# A helical minibinder for pectin degradation protein

The site on pectin degradation protein poses a problem of mixed chemistry. Its strands and loops present glycine, alanine, valine and proline, which offer only small nonpolar surfaces, among charged and hydrogen-bonding groups. A binder must cover the former without stranding the latter away from water.

Target sequence: MNTGSFFINDEHDWQDVEPGIQRKIVAHTPDLMAVCVKFDRGAVGTPHQHERHDQIGYVVQGAFEVELEGEKRRLSPGDAFVAPHHTMHGAVALEPDSLVIDLFSPRRDDMLKS

Starting binder, 77 residues: MTEEEKIKAFVKKLKDKIAAGEILTEEEYDKALDLIYYMAQNGMEDSPENKELKIIALIYVKQEEEREEENGKGKNQ

Co-folded model of the target and the binder:
């Protein structure tokens, strides 16, 4: 099913994905996907890498410590990271209700399965 | 002991402390984070211990928030 041309945040529920971490799929096309991810303070996004996807994470709210290829950086709203495919990355939220927008190219079809 | 056996023992220790109502130390929290990253680097991210360590980390942060609130409620009078 295709998504609509607009994402209206209040019309969608958060999905639990890991301890203290929830997400909403914001929009996608075959070549592009945006996902909003919300972290409780102290929640740990498992370090991982994507074989076939590049990822950008853009911090919208709160703060994160992001580890990318062994380098740790504190990111605040407006800051971002890029993880090309095969790049190990992970994050820990430093403030309550920290939000990041994850962008993927190409789209992650595994997130669309029901 | 293997690294997997050491990780399991550490997780059990912390779970037992939590069940007993004990406060986790910063050192235990730091080690939990180190183990989460170690496990991901070694293909162990899907193990039960990895999920348990993430939960333990959240519990530590909540314990610290509660202590900060109690200390911040010092005399205002």
């Amino acid at each position: 099913m295709n998504t609509g041309s607009f994402f209206i945040n209040d019309e969608h529920d958060w999905q639990d994905v890991e301890p203290g971490i929830q997400r909403k799929i914001v929009a996608h096309t075959p070549d592009l996907m945006a996902v909003c991810v919300k972290f409780d303070r102290g929640a740990v996004g498992t370090p991982h890498q994507h074989e076939r996807h590049d990822q950008i994470g853009y911090v919208v709210q709160g703060a994160f410590e992001v580890e990318l290829e062994g380098e740790k950086r504190r990111l605040s709203p407006g800051d971002a990271f890029v993880a090309p495919h095969h790049t190990m990355h992970g994050a820990v939220a430093l403030e309550p209700d920290s939000l990041v927008i994850d962008l993927f190219s190409p789209r992650r079809d595994d997130m669309l399965k029901s | 002991m293997t690294e997997e056996e050491k990780i399991k023992a550490f997780v059990k220790k912390l779970k037992d402390k939590i069940a007993a109502g004990e406060i986790l130390t910063e050192e235990e929290y730091d080690k939990a984070l180190d183990l989460i990253y170690y496990m991901a680097q070694n293909g162990m991210e899907d193990s039960p211990e990895n999920k348990e360590l993430k939960i333990i980390a959240l519990i530590y942060v909540k314990q610290e928030e509660e202590r900060e609130e109690e200390n911040g409620k010092g005399k205002n009078q």

All structures and binding outcomes here are computed predictions, not measurements.

Initially, the binder's second helix sets Ile36, Tyr37 and Ala40 against a target patch comprising Val44, Pro47 and Glu67. Its third helix runs from target Glu18 and Pro19 to Arg41. Each candidate makes substitutions in the best binder so far, called the incumbent.

## Phenylalanine in place of Leu33, tyrosine of Asn50 and Lys51, methionine of Leu58

The modelled interaction gets weaker. In the incumbent, Lys51 and Leu58 rest on target Pro19, while Leu33 and Asn50 only graze the site. The aromatic rings may be hard to accommodate, but the candidate has no reliable placement to show this.

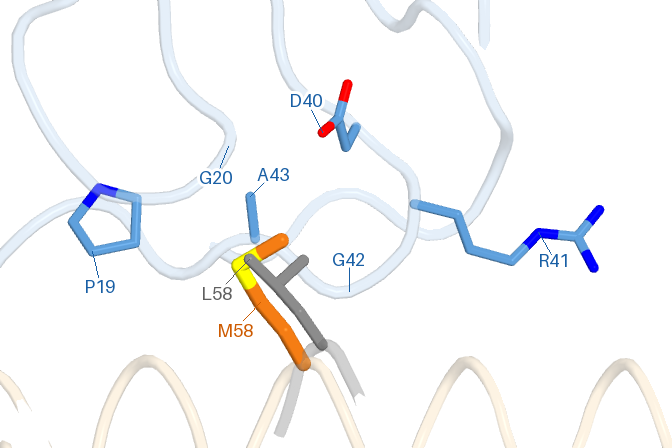
Methionine (orange) in place of Leu58 (gray), with target residues including Pro19 and Ala43 (blue). Dashes in these pictures mark polar contacts in a single prediction; the text goes by what most predictions agree on, which may be fewer bonds.

## Methionine in place of Ile36, asparagine of Tyr37, leucine of Glu45, alanine of Leu58

The calculation strongly disfavors this candidate and leaves its position uncertain. Shrinking binder Tyr37 and Leu58 plausibly removes cover from target Pro47 and Pro19, though the other substitutions may contribute.

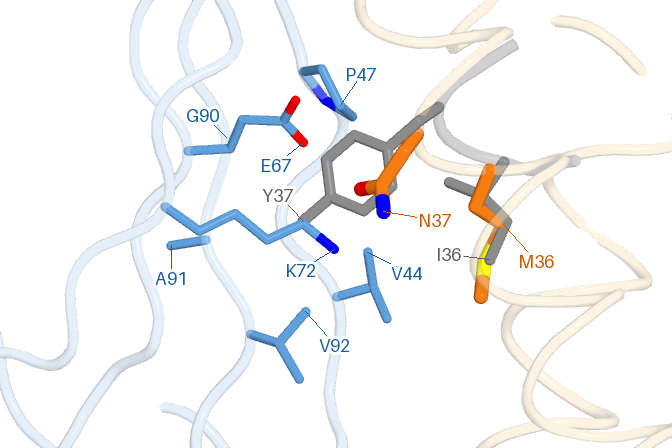
Asparagine and methionine in place of Tyr37 and Ile36, overlaid on the incumbent's pose near target Val44 and Pro47.

## Valine in place of Ile36, tyrosine of Asn50

This pair is predicted to impair binding, and no dependable complex emerges. Valine shortens a side chain lying on target Val44, while tyrosine adds bulk near target Thr46. Either could be responsible.

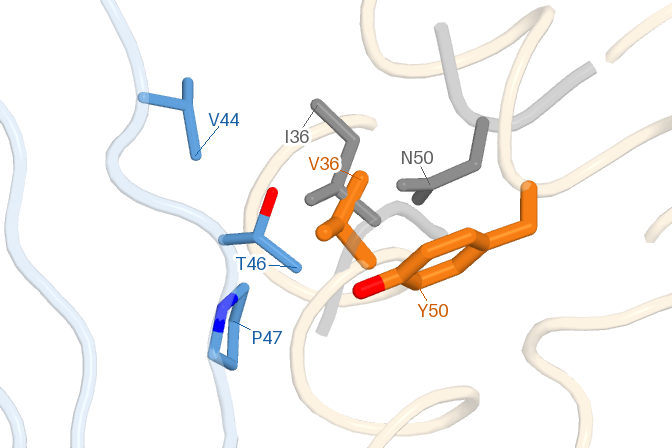
Valine and tyrosine in place of Ile36 and Asn50, with target Val44 and Thr46.

## Asparagine in place of Val61

The modelled interaction gets stronger, and this candidate becomes the incumbent. Asparagine retains valine's packing against target Arg41 and Gly42 and adds a hydrogen bond to the arginine. An amide on the third helix probably suits this charged neighbor better than hydrocarbon does.

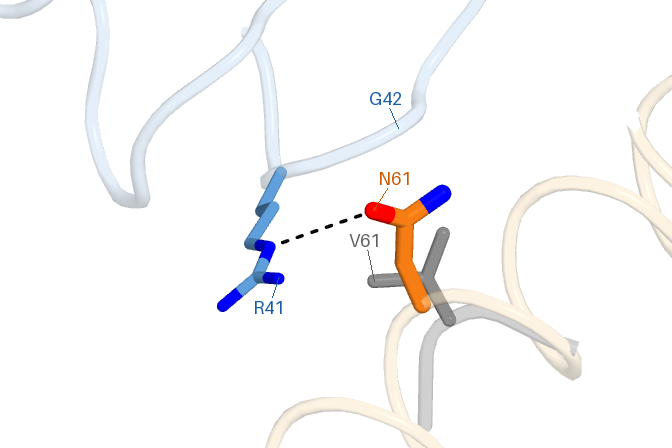
Asparagine in place of Val61, with target Arg41 and Gly42.

## Aspartate in place of Ala40

By the model, this candidate is less likely to bind. Alanine sits against target Pro47, and a carboxylate there may lose water without finding a partner in this setting. Its geometry is too uncertain to tell.

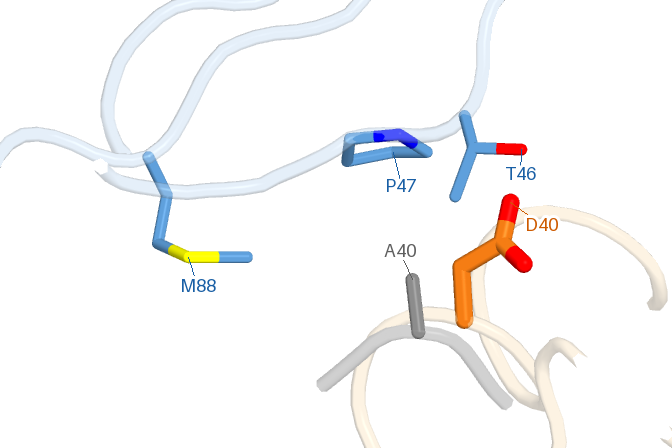
Aspartate in place of Ala40, with target Thr46, Pro47 and Met88.

## Isoleucine in place of Leu33

Predicted binding is essentially unchanged, so the incumbent stays. Leucine brushes target Val44, whereas isoleucine leans on target Val92, apparently an even exchange of nonpolar contact.

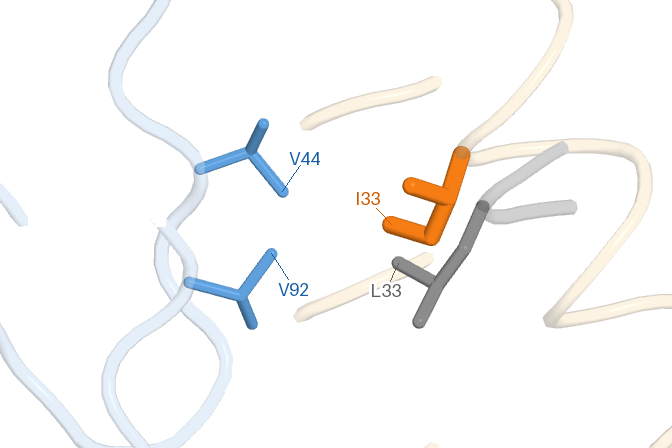
Isoleucine in place of Leu33, with target Val44 and Val92.

## Glutamine in place of Tyr37, valine of Asn50, leucine of Ile55, arginine of Leu58

This set is computed to be highly unfavorable, with no settled binding geometry. Possible causes include removing the ring from target Pro47 and introducing charge where binder Leu58 meets the target's nonpolar Pro19 and Ala43.

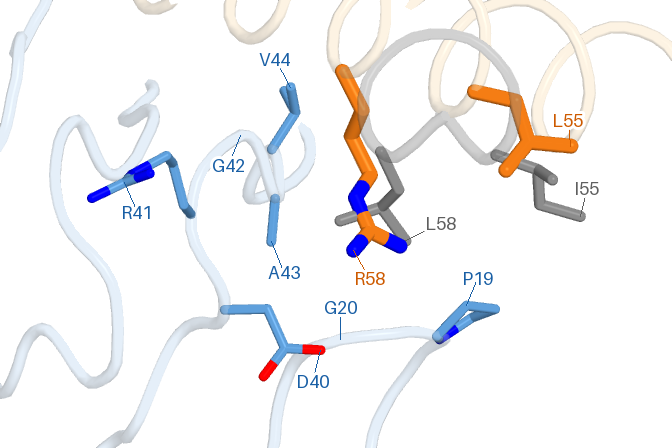
Arginine and leucine in place of Leu58 and Ile55, with target Pro19 and Ala43.

## Tyrosine in place of Ala40, arginine of Gln41 and Lys54, lysine of Leu58

The modelled interaction gets much weaker, and the binder cannot be placed reliably. The incumbent's Lys54 forms a salt bridge with target Glu18 and a hydrogen bond with target Thr46. Arginine keeps the charge but may not fit that arrangement, and lysine at binder position 58 may suit its nonpolar surroundings poorly.

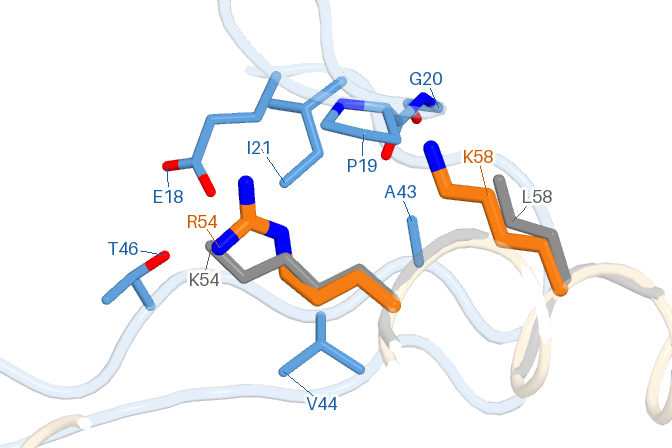
Lysine and arginine in place of Leu58 and Lys54, overlaid on the incumbent's pose near target Glu18 and Pro19.

## Tyrosine in place of Leu35, isoleucine of Leu58

Predicted binding is sharply impaired. Binder Leu35 has no lasting target contact, and isoleucine keeps hydrocarbon at the position facing target Pro19 and Ala43. With no trustworthy complex, the contacts leave this loss unexplained.

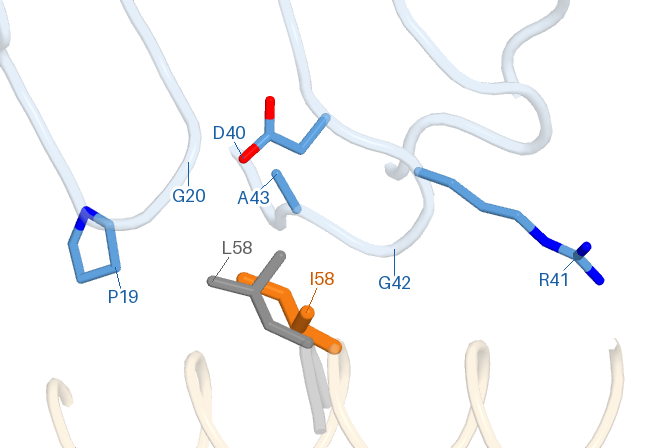
Isoleucine in place of Leu58, with target Pro19, Gly42 and Ala43.

## Isoleucine in place of Asp30, glutamate of Lys31, leucine of Tyr37, lysine of Asn61

The model finds this candidate far less likely to bind and gives it no clear position. Binder residues 30 and 31 lack steady target contacts, so suspicion falls on losing the tyrosine ring and on bringing a positive lysine toward target Arg41.

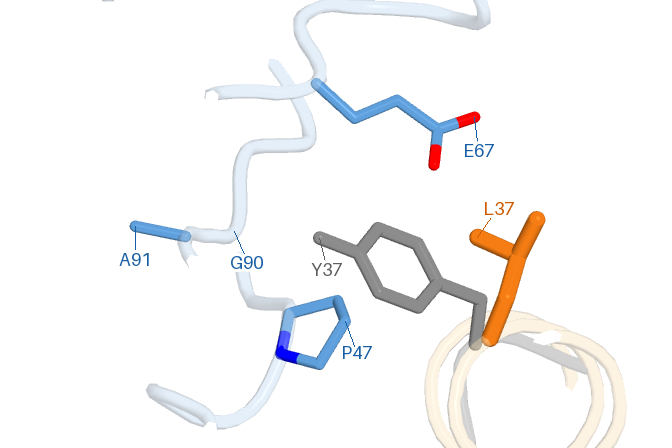
Leucine in place of Tyr37, overlaid on the incumbent's pose near target Pro47 and Glu67.

## Aspartate in place of Ala40, glutamine of Asn50

The calculation favors this pair, and both are carried forward. Where alanine met target Pro47, aspartate packs against and hydrogen-bonds to target Thr46. Binder Tyr37 shifts from target Pro47 to Val44 and Thr46. The gain comes although binder Lys51 leaves target Pro19 and binder Asp34 nears the like-charged target Glu67.

Aspartate alone is disfavored, so glutamine makes the difference in this background. Yet it only skims target Thr46, as asparagine does, and its contacts do not reveal how it helps.

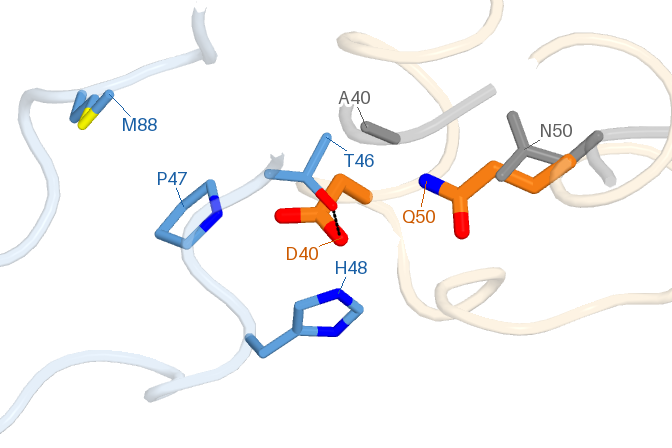
Aspartate and glutamine in place of Ala40 and Asn50, with target Thr46, Pro47 and His48.

## Serine in place of Tyr37, alanine of Asp40, arginine of Gln41, lysine of Asn61

The computed interaction weakens greatly, leaving no convincing complex. Serine is probably too small to cover tyrosine's broad patch, and alanine cannot reproduce aspartate's hydrogen bond to target Thr46. The other substitutions alter the partners of target His89 and Arg41.

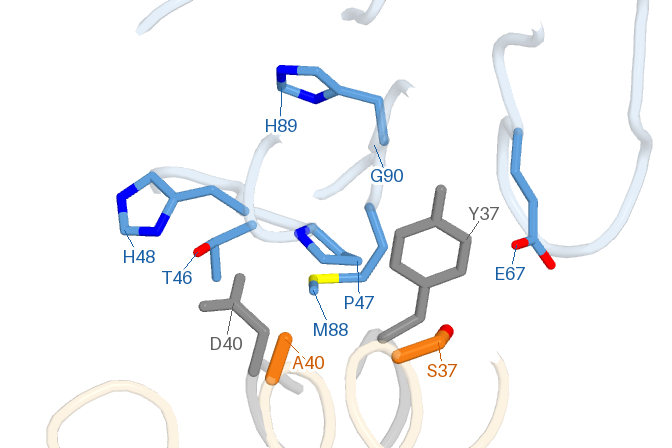
Serine and alanine in place of Tyr37 and Asp40, with target Thr46, Glu67 and His89.

## Methionine in place of Asp40, asparagine of Ala57, glutamate of Asn61, aspartate of Glu65

This candidate is strongly disfavored by the calculation. Methionine lies against target Thr46, Met88 and His89, and both new carboxylates form salt bridges with target Arg41. However, aspartate's hydrogen bond to target Thr46 disappears, and binder Tyr37 and Gln41 stop packing against target His89. These losses may outweigh the ion pairs, which often contribute little when exposed to water.

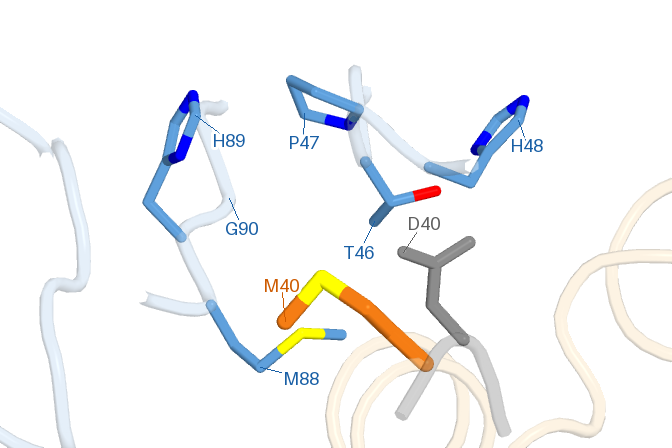
Methionine in place of Asp40, with target Thr46, Met88 and His89.

## Arginine in place of Lys54, glutamine of Glu65

Binding becomes much less likely, by the model, and the orientation is unresolved. Arginine's broad guanidinium may fail to link target Glu18 and Thr46 as lysine does, while glutamine removes negative charge beside target Arg41. The effects cannot be separated.

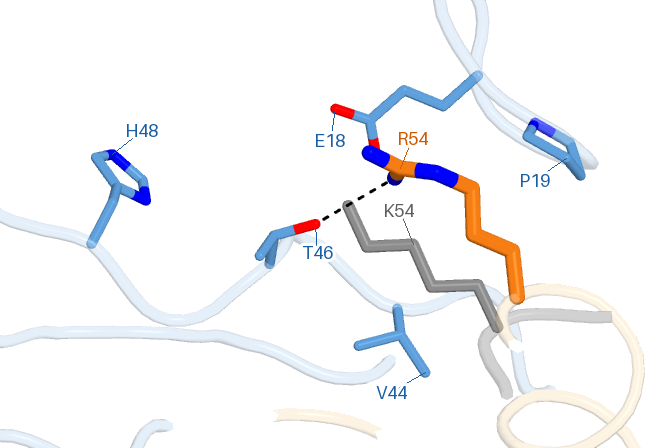
Arginine in place of Lys54, with target Glu18 and Thr46.

## Alanine in place of Asp40, histidine of Asp46, tryptophan of Glu65, leucine of Glu68

These substitutions are predicted to impair binding severely, with no secure placement. Each removes a carboxylate, including those that hydrogen-bond to target Thr46 and pair with target Arg41. Lost polar complementarity is a reasonable explanation.

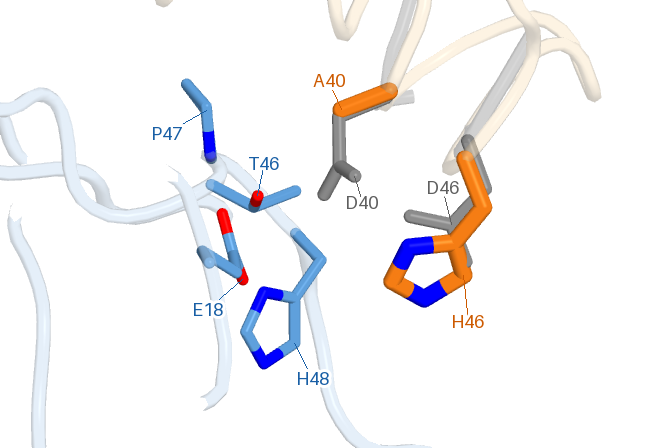
Alanine and histidine in place of Asp40 and Asp46, with target Thr46 and His48.

## Glutamine in place of Asp30, isoleucine of Leu33 and Leu58, threonine of Ile36

This combination is computed to be favorable and becomes the incumbent. Binder residue 33 moves from target Val44 to Val92, Thr36 makes lighter contact than isoleucine, and Gln30 just reaches target Lys72. Binder Ile58 still covers target Pro19 and Ala43, and binder Tyr37 gains a hydrogen bond to the backbone of target Ala91.

That bond may explain the gain, but no single substitution can be credited. Context seems to matter, since Ile33 is neutral in an earlier candidate and Ile58 belongs to a disfavored pair.

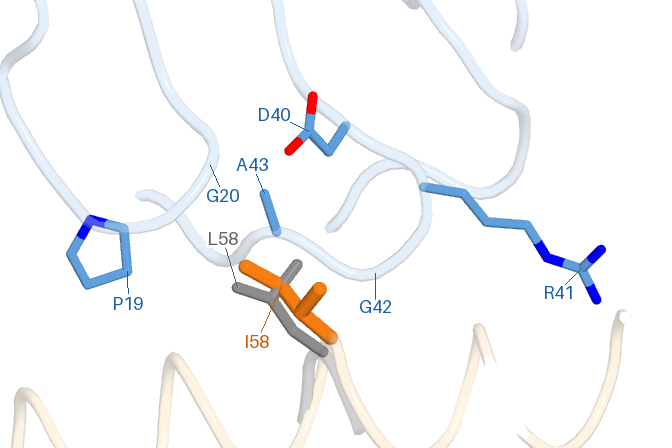
Isoleucine in place of Leu58, with target Pro19 and Ala43.

## Alanine in place of Asp40, arginine of Lys54, lysine of Asn61, glutamine of Glu65

The modelled interaction gets far weaker and loses its defined geometry. The incumbent's Asp40 hydrogen-bonds to target Thr46 and the His48 backbone, which a methyl group cannot do. Simultaneously changing the partners of target Glu18 and Arg41 probably disturbs polar contacts along both helices.

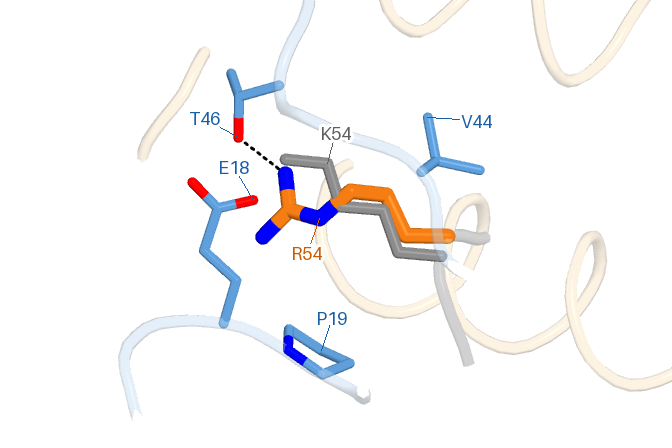
Arginine in place of Lys54, with target Glu18, Pro19 and Thr46.

## The final design and what the site asks

The overall best design carries Gln30, Ile33, Thr36, Asp40, Gln50, Ile58 and Asn61. The calculation favors it far above the start and predicts its interface confidently.

Final sequence: MTEEEKIKAFVKKLKDKIAAGEILTEEEYQKAIDLTYYMDQNGMEDSPEQKELKIIAIIYNKQEEEREEENGKGKNQ

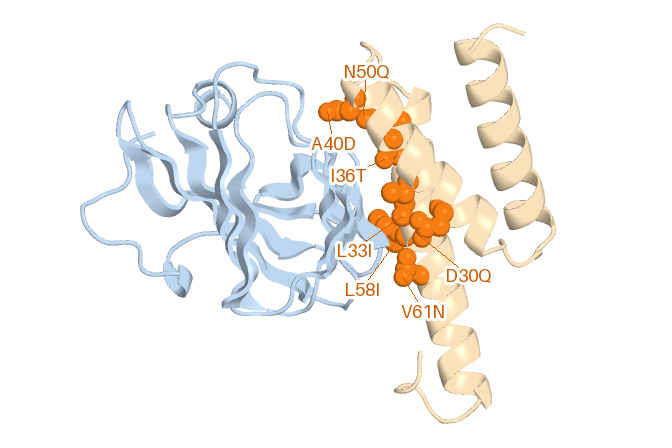
The final complex, with the target pale blue, the binder pale orange and substituted side chains as orange spheres.

On the binder's second helix, the predictions favor tyrosine at 37, spread over target Val44, Thr46, Glu67, His89 and Gly90 and hydrogen-bonded to Ala91. They favor aspartate at 40 for target Thr46 and His48, when accompanied by glutamine at 50.

On the third helix, they favor lysine at 54 for target Glu18 and Thr46, and aliphatic side chains at 55 and 58 over target Pro19. Around target Arg41, they favor asparagine at 61, the only improvement from a lone substitution, with glutamates retained at 65 and 68.

Candidates that remove the ring at 37, or put arginine at 54, positive charge at 58 or lysine at 61, are consistently disfavored. These choices are worth avoiding, although the computed evidence against each comes only from combined substitutions.